# Nanobody swaps against a DUF1844 protein

The target, a DUF1844 domain-containing protein from Alphaproteobacteria: MSPDSSNEPVDVRLTADEALVLFDLLSRWTEGADVARPTPEMFETSAEPIALVGLLSQLQKQLVAPFERDFAEQVDRARARLMASYGEDFQLGA

The starting nanobody: QVQLVESGGGLVQAGGSLRLSCAASGRTFSKGYMGWFRQAPGKERDIVAAISLLNDVPYYADSVKGRFTISRDNAKNTVYLQMNSLKPEDTAVYYCNAFNPGSPYDPDADSWGQGTQVTVSS

Predicted starting complex, target first:
């Protein structure tokens, strides 16, 4: 581990809905069975999926919802609220 | 199937300590979480602590932070819950659980032990 000061932590604020949707997505990509995943060519390098696992790690420390009976329903509601704000047809790079 | 066997429960006075163990056998545990839920009389089963099998990141319920520590011995396929500074409100049946939130519709991705009683006297 280098003593590089540029590696200081950065705090990021997410809404509860954003955090739930990201946790669900990243859990499915990293640990899901029979799920669609990004292919390696969608990333410039493996540094990108490594950074995504880092984000998942921070969400894992903080969220209670994954341990609740109604987690799937909570995720569905969070998805619905985000789509209502941004549109169901929102796409990256559109 | 995954089989989970809890041990280490018992009766302890307030302020005391207990260490719960959960030994897992059967399918390979490399994904998802292992952890502990508890159910007090007349209450729902609630999360206590869990540890990610991917990266060993722990989660603790607010009521146990600073008092309980979850850890894993990968060589023994066993998860431990060290419970310190126990209070009467920690009295419950403690259940070991293995689950994978990345595969919520897979019925094999959610397994429970039989439970172990923890009783904390005043």
């Amino acid at each position: 581990m280098s003593p590089d000061s540029s590696n200081e932590p950065v705090d990021v604020r997410l809404t509860a809905d954003e955090a739930l949707v990201l946790f669900d997505l990243l859990s499915r990509w990293t640990e899901g069975a029979d799920v669609a995943r990004p292919t390696p060519e969608m990333f410039e390098t493996s540094a990108e999926p490594i950074a995504l696992v880092g984000l998942l790690s921070q969400l894992q420390k903080q969220l209670v919802a994954p341990f609740e009976r109604d987690f799937a329903e909570q995720v569905d509601r969070a998805r619905a609220r985000l789509m209502a704000s941004y549109g169901e047809d929102f796409q990256l790079g559109a | 199937q995954v089989q989970l066997v809890e041990s280490g429960g018992g009766l302890v006075q307030a302020g005391g300590s207990l260490r719960l163990s959960c030994a897992a056998s059967g399918r390979t545990f490399s994904k998802g979480y292992m952890g502990w839920f508890r159910q007090a009389p007349g209450k729902e089963r609630d999360i206590v602590a869990a540890i990610s099998l991917l990266n060993d990141v722990p989660y603790y319920a607010d009521s146990v932070k600073g008092r309980f520590t979850i850890s894993r011995d990968n060589a023994k396929n066993t998860v431990y819950l060290q419970m310190n500074s126990l209070k009467p409100e920690d009295t419950a049946v403690y259940y070991c659980n293995a689950f994978n939130p990345g595969s919520p519709y897979d019925p094999d991705a959610d397994s429970w032990g039989q439970g172990t009683q923890v009783t904390v006297s005043s």

The site is largely helical. Several binder side chains gather around target F67, CDR2 meets target Q60 and K61, and CDR1 and CDR3 reach target E31. All structures and binding effects here are computed, and none is measured.

Numbering runs sequentially along each chain, without an antibody scheme. Each step changes the baseline, the best design so far, and every swap is in the binder.

## CDR loops around target F67 and E31

Problem: If step 1 introduces F99L and S103T in CDR3, does predicted binding go down?

Solution: Yes, it drops. Binder L99 still touches target F67, but T103 loses serine's hydrogen bond to the target A33 backbone. The pose shifts, trading CDR1 contacts with target E31 for others, so neither swap can be singled out. The starting design remains the baseline.

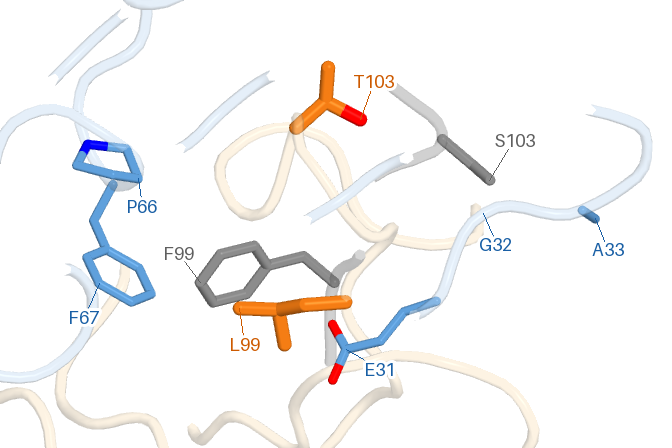
F99L and S103T near target E31, A33 and F67, with old side chains gray, new ones orange and target residues blue. The close-ups each come from a single predicted structure, whose polar contacts are dashed; the discussion ignores those that don't recur across predictions.

Problem: How does step 2, Y33S in CDR1 with L54K in CDR2, fare against the baseline?

Solution: It is predicted to fare far worse. Binder Y33 had hydrogen-bonded to target Q60 and rested against F67, while binder L54 touched target E31. Losing that packing may matter, but the variant has no reliable pose to inspect. Both swaps are dropped.

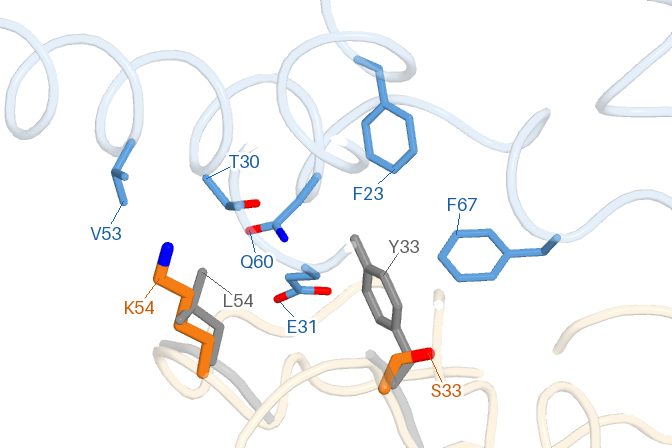
Y33S and L54K laid onto the earlier pose, near target E31, Q60 and F67.

Problem: Should step 3, P101S in CDR3, be considered a downgrade?

Solution: No, it is a predicted upgrade. Binder S101 keeps proline's contact with target F23 and adds hydrogen bonds to target E31. Serine offers a hydroxyl and a backbone NH, both absent from proline, which probably suits this acidic neighbour. The pose also shifts, bringing binder R45 and D46 to target R69, and binder S52 to target Q60. P101S joins the baseline.

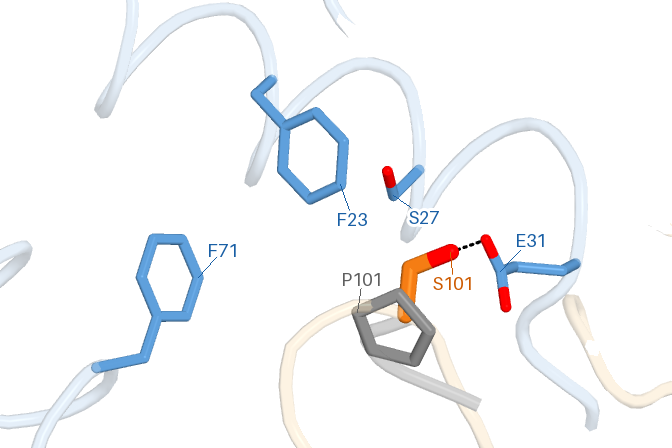
P101S beside target F23, S27 and E31.

Problem: How does step 4, S30G in CDR1 with D106S in CDR3, alter recognition of the target?

Solution: Predicted recognition improves. Binder position 30 only grazes target E31 before and after, and position 106 makes no lasting contact. Framework I47 returns to target F67, but the contacts do little to explain the gain. Both swaps are kept.

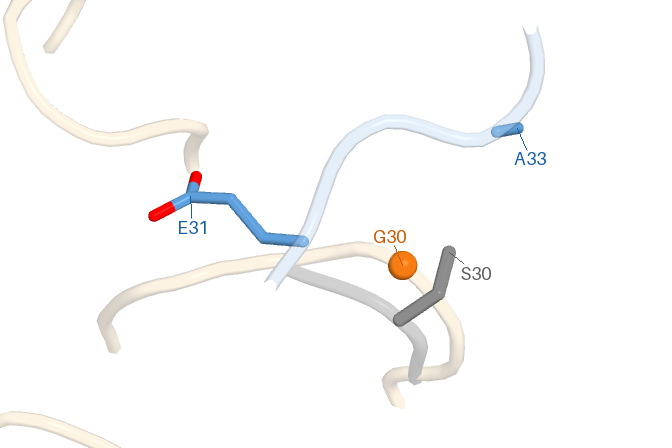
S30G near target E31 and A33.

## The binder's aromatic residues and position 101

Problem: Suppose I order the step 5 variant, with Y59R in CDR2 and Y105T in CDR3. Should I expect better or worse binding?

Solution: Much worse, by prediction. Binder R59 hydrogen-bonds to the target backbone and still touches F67, but loses tyrosine's packing on target V64. Binder T105 hardly reaches target R69, where tyrosine had rested, and the salt bridge from binder E44 to R69 disappears. The new bonds apparently cannot repay these losses, and the baseline stands.

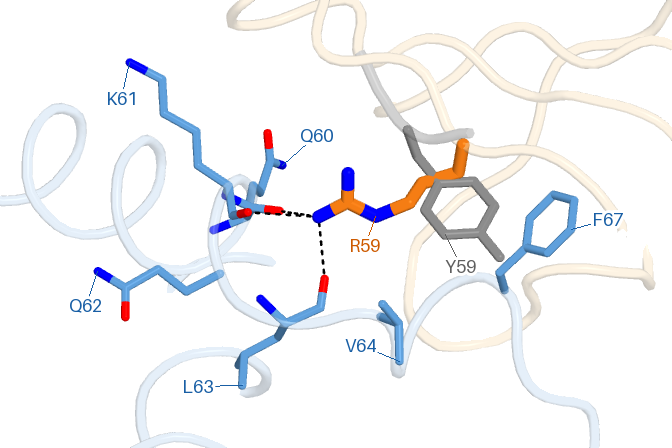
Y59R near target Q60, K61, L63, V64 and F67.

Problem: Is step 6, Y33I with Y59W, likely to strengthen binding?

Solution: No, predicted binding weakens sharply. Both binder tyrosines had pressed against target F67. Branched isoleucine and bulky tryptophan may fit poorly despite being hydrophobic, though no dependable pose emerges to check this. Neither is kept.

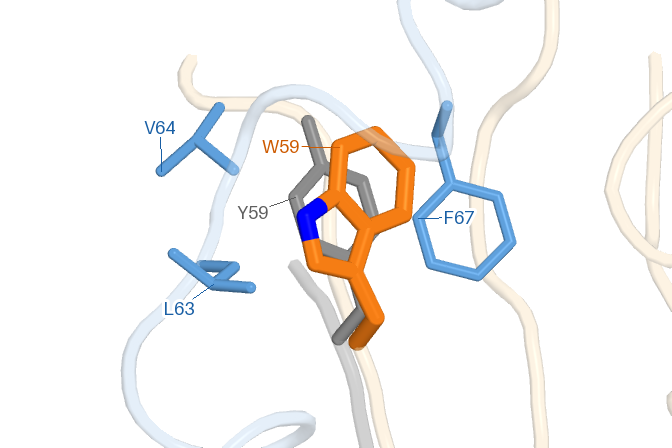
Y59W near target L63, V64 and F67.

Problem: If step 7 restores proline with S101P, does predicted binding go down?

Solution: Yes, steeply. Binder P101 still touches target F23, but the hydrogen bonds to target E31 vanish. This single swap supports the inference that position 101 benefits from polar bonding as well as packing. Serine stays.

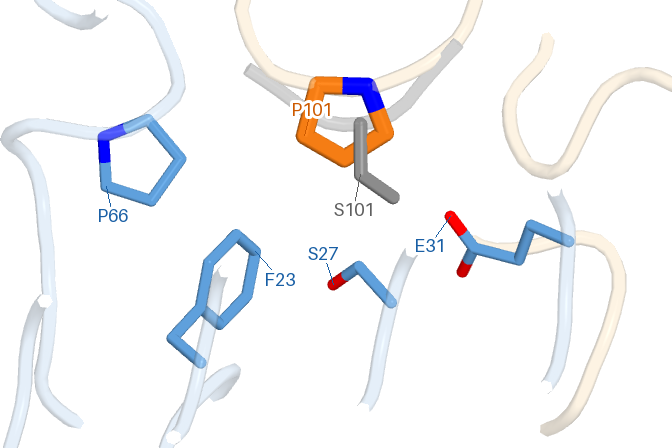
S101P beside target F23, S27 and E31.

Problem: How does step 8, Y33H alone, compare with the baseline?

Solution: It is predicted to fare about equally. Binder H33 sits against target F67 as tyrosine did, and binder L54 gains contact with target S57. A smaller aromatic ring seems sufficient here, but the baseline is unchanged.

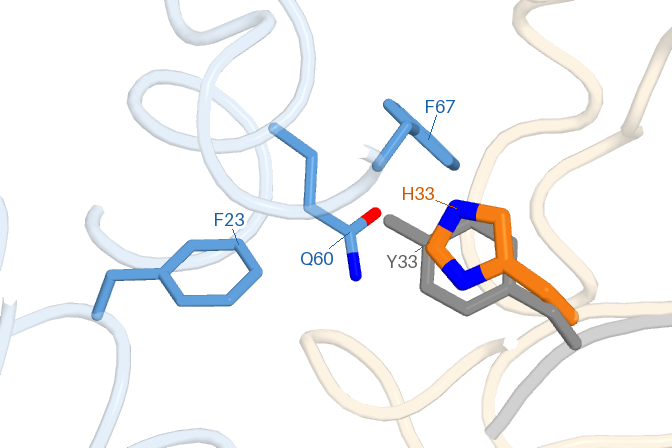
Y33H near target F23, Q60 and F67.

Problem: Does step 9, F29S in CDR1, count as a downgrade?

Solution: No, the prediction is essentially a lateral move. Neither side chain holds a steady contact with the target, which probably explains the tolerance. The swap is not adopted.

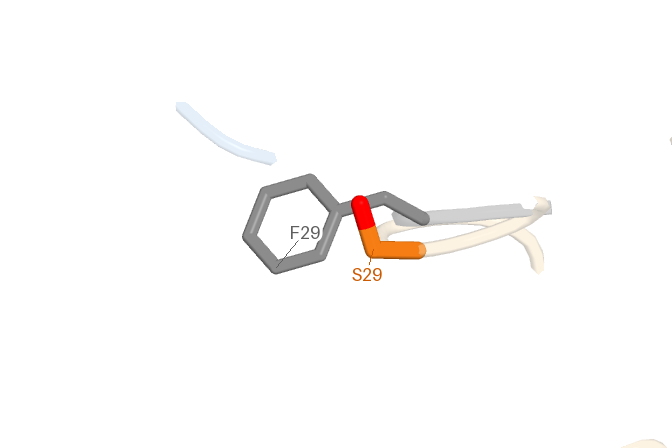
F29S, with no target residue close enough to draw.

Problem: What does step 10, Y33R with Y59A, do to recognition?

Solution: Predicted recognition worsens greatly. Binder R33 meets target E31 instead of F67, and A59 keeps touching F67 but loses target V64. Binder F99 also leaves F67, while binder S52 and N55 lose their bonds to target Q60. Removing both rings plausibly loosens the whole patch, so the baseline stands.

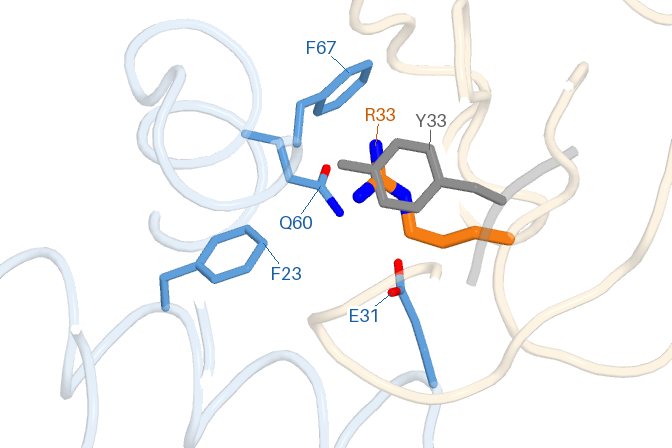
Y33R near target E31, Q60 and F67.

## The loops along the target helices

Problem: Would ordering the step 11 variant, with K31F in CDR1 and G102F in CDR3, get me better or worse binding?

Solution: Neither, as predicted binding is about the same. Both positions had only brushed the target. Now binder F31 lies against target T30, E31 and V53, and binder F102 against target S27 and R28. However, binder S101 loses its hydrogen bonds to E31, perhaps cancelling the gains. Neither swap is kept.

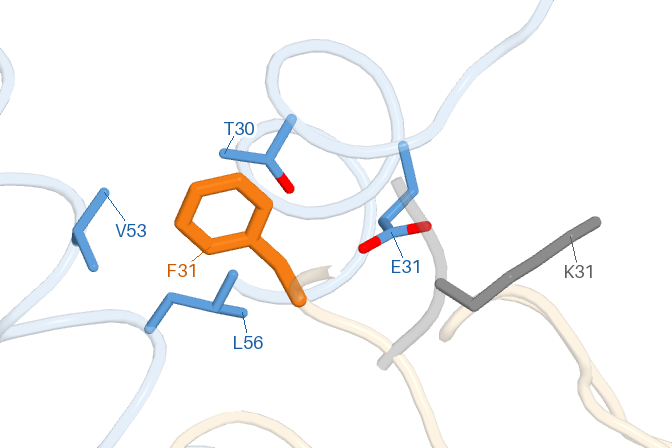
K31F near target T30, E31 and V53, with the old binder laid onto the new pose.

Problem: Is step 12, combining S52G and N55Y in CDR2 with F99L, likely to strengthen binding?

Solution: No, it is predicted to weaken it severely. The swaps remove two binder side chains that hydrogen-bond to target Q60 and a ring that contacts target F67. Any of these could matter, and the modelled pose is too uncertain to tell. All are discarded.

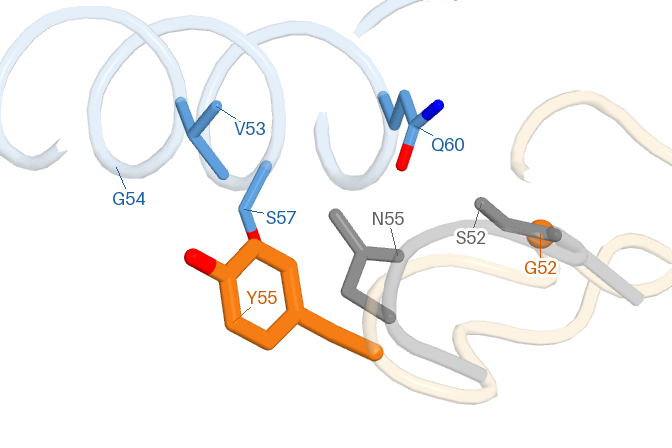
N55Y and S52G near target V53, S57 and Q60.

Problem: If step 13 introduces G30L and F99L, does predicted binding go down?

Solution: Yes, it falls. Binder L30 finds no steady partner, L99 loses phenylalanine's contact with target F67, and binder S101 slips off target F23. Leucine may be too short at 99, although F99L is never tested alone. The baseline stands.

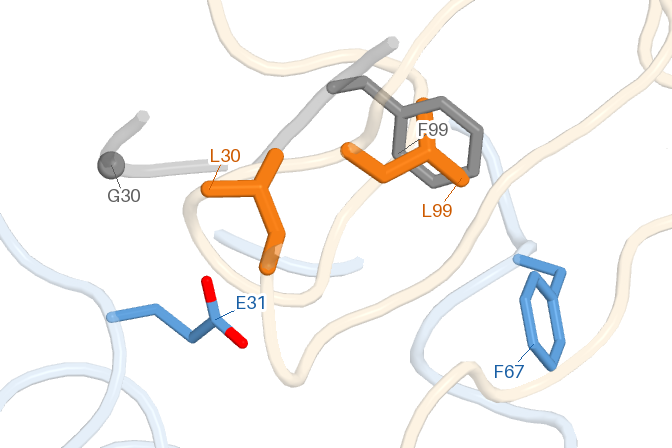
F99L and G30L near target E31 and F67.

Problem: How does step 14, with Y33H, V57T in CDR2 and G102N, fare against the baseline?

Solution: It is predicted to fare better. Where glycine hardly touched the target, binder N102 hydrogen-bonds to target D24 and fits against S27 and F71. Binder T57 keeps target K61 but leaves Q60, binder N55 gains contacts with target S57 and K61, and binder H33 stays on target F67. Y33H alone was neutral, so the other swaps may drive the gain, but neither is isolated. All three enter the baseline.

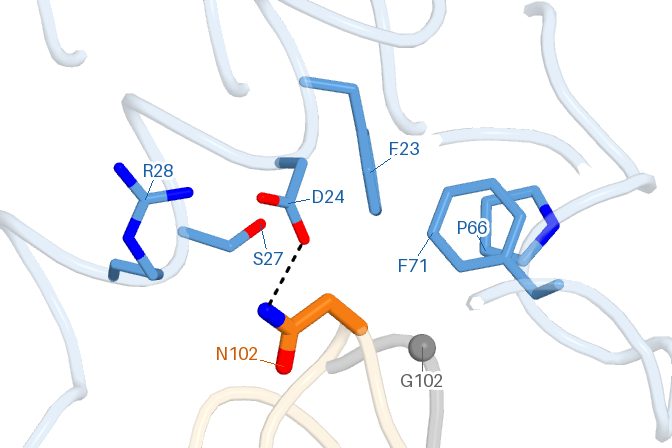
G102N near target D24, S27 and F71.

Problem: Should step 15, with G32R in CDR1 plus N55D and T57Y, be considered a downgrade?

Solution: Yes, a large predicted downgrade. Binder D55 forms a salt bridge with target K61 but gives up asparagine's hydrogen bonds to target S57 and Q60. Binder R32 presses on target E31 and Y57 stays on K61, while binder S52 and L54 lose contacts. One charge pair seemingly cannot replace this network, though any of the swaps could be responsible. None is kept.

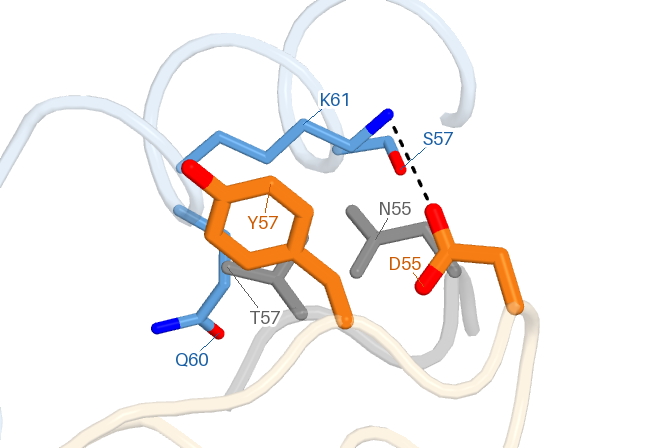
N55D and T57Y near target S57, Q60 and K61.

Problem: How does step 16, K31R with G32Y, alter recognition?

Solution: Predicted recognition becomes far worse. Binder R31, like lysine, only skims target E31. Binder Y32 adds packing against target T30, E31 and L56, while binder P104 leaves target P66. Bulk in place of glycine may strain the loop, but the contacts leave so large a drop unexplained. The baseline stands.

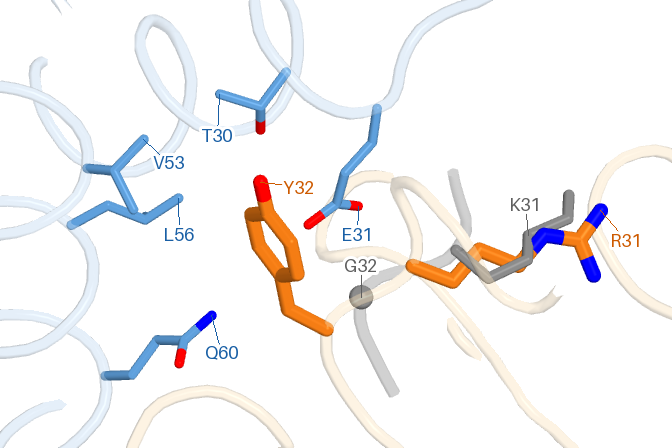
G32Y and K31R near target T30, E31 and L56.

## Around target R69 and V64

Problem: If I order the step 17 variant, Y105Q, should I expect better or worse binding?

Solution: Worse, as predicted binding drops. Binder Q105 still touches target R69, but binder N102 loses target F71. A flat aromatic ring probably suits arginine's charged group better than glutamine does, and may steady CDR3. Tyrosine stays.

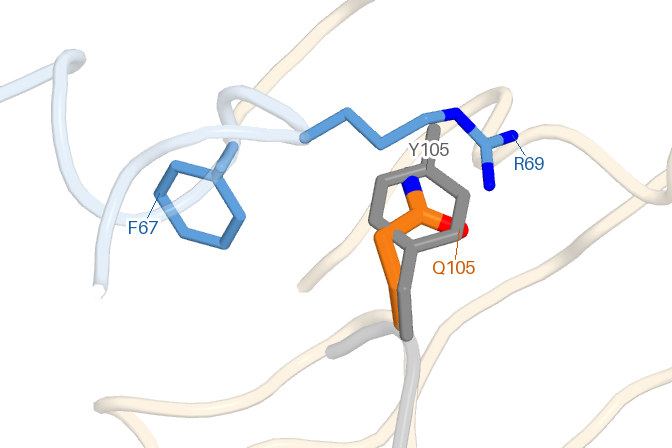
Y105Q near target F67 and R69.

Problem: Is step 18, Y59G, likely to strengthen binding?

Solution: No, predicted binding is far weaker. Binder G59 loses tyrosine's packing on target V64 and scarcely reaches F67. Binder H33 turns from F67 toward target E31 and Q60, and binder S52 loses its bond to Q60. This lone swap suggests that Y59 supports its neighbours as well as covering the hydrophobic patch. It is not adopted.

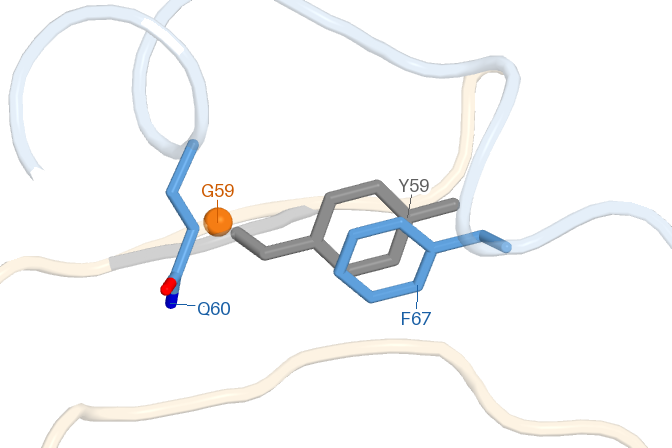
Y59G near target Q60 and F67, with the old binder laid onto the new pose.

## What the target wants

The best design comes from step 14 and carries S30G, Y33H, V57T, P101S, G102N and D106S. It is predicted to bind far better than the start, with a confidently modelled interface.

Its sequence: QVQLVESGGGLVQAGGSLRLSCAASGRTFGKGHMGWFRQAPGKERDIVAAISLLNDTPYYADSVKGRFTISRDNAKNTVYLQMNSLKPEDTAVYYCNAFNSNSPYSPDADSWGQGTQVTVSS

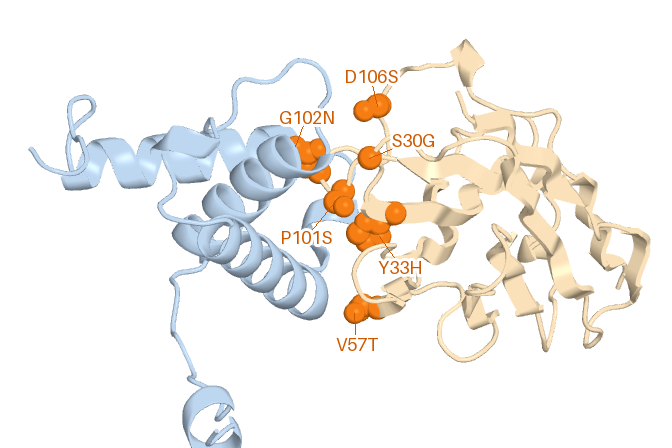
The final complex, with the target pale blue, the binder pale orange and side chains that differ from the start as orange spheres.

The predictions favor aromatic binder residues around target F67: tyrosine at 59, which also covers target V64, tyrosine or histidine at 33, and probably phenylalanine at 99. At target R69, they favor binder Y105, with framework E44 and D46 supplying salt bridges.

Elsewhere they favor compact polar side chains. Binder S101 bonding to target E31 has the clearest support. Binder S52 and N55 at target Q60, and binder N102 at target D24, fit the pattern but are changed only alongside other swaps.

The predictions argue against proline at binder position 101 and against removing the tyrosines at 59 or 105. Less certainly, they disfavor bulk at 32 and leucine at 99. Added contacts tend not to help when they displace the existing packing and hydrogen bonds.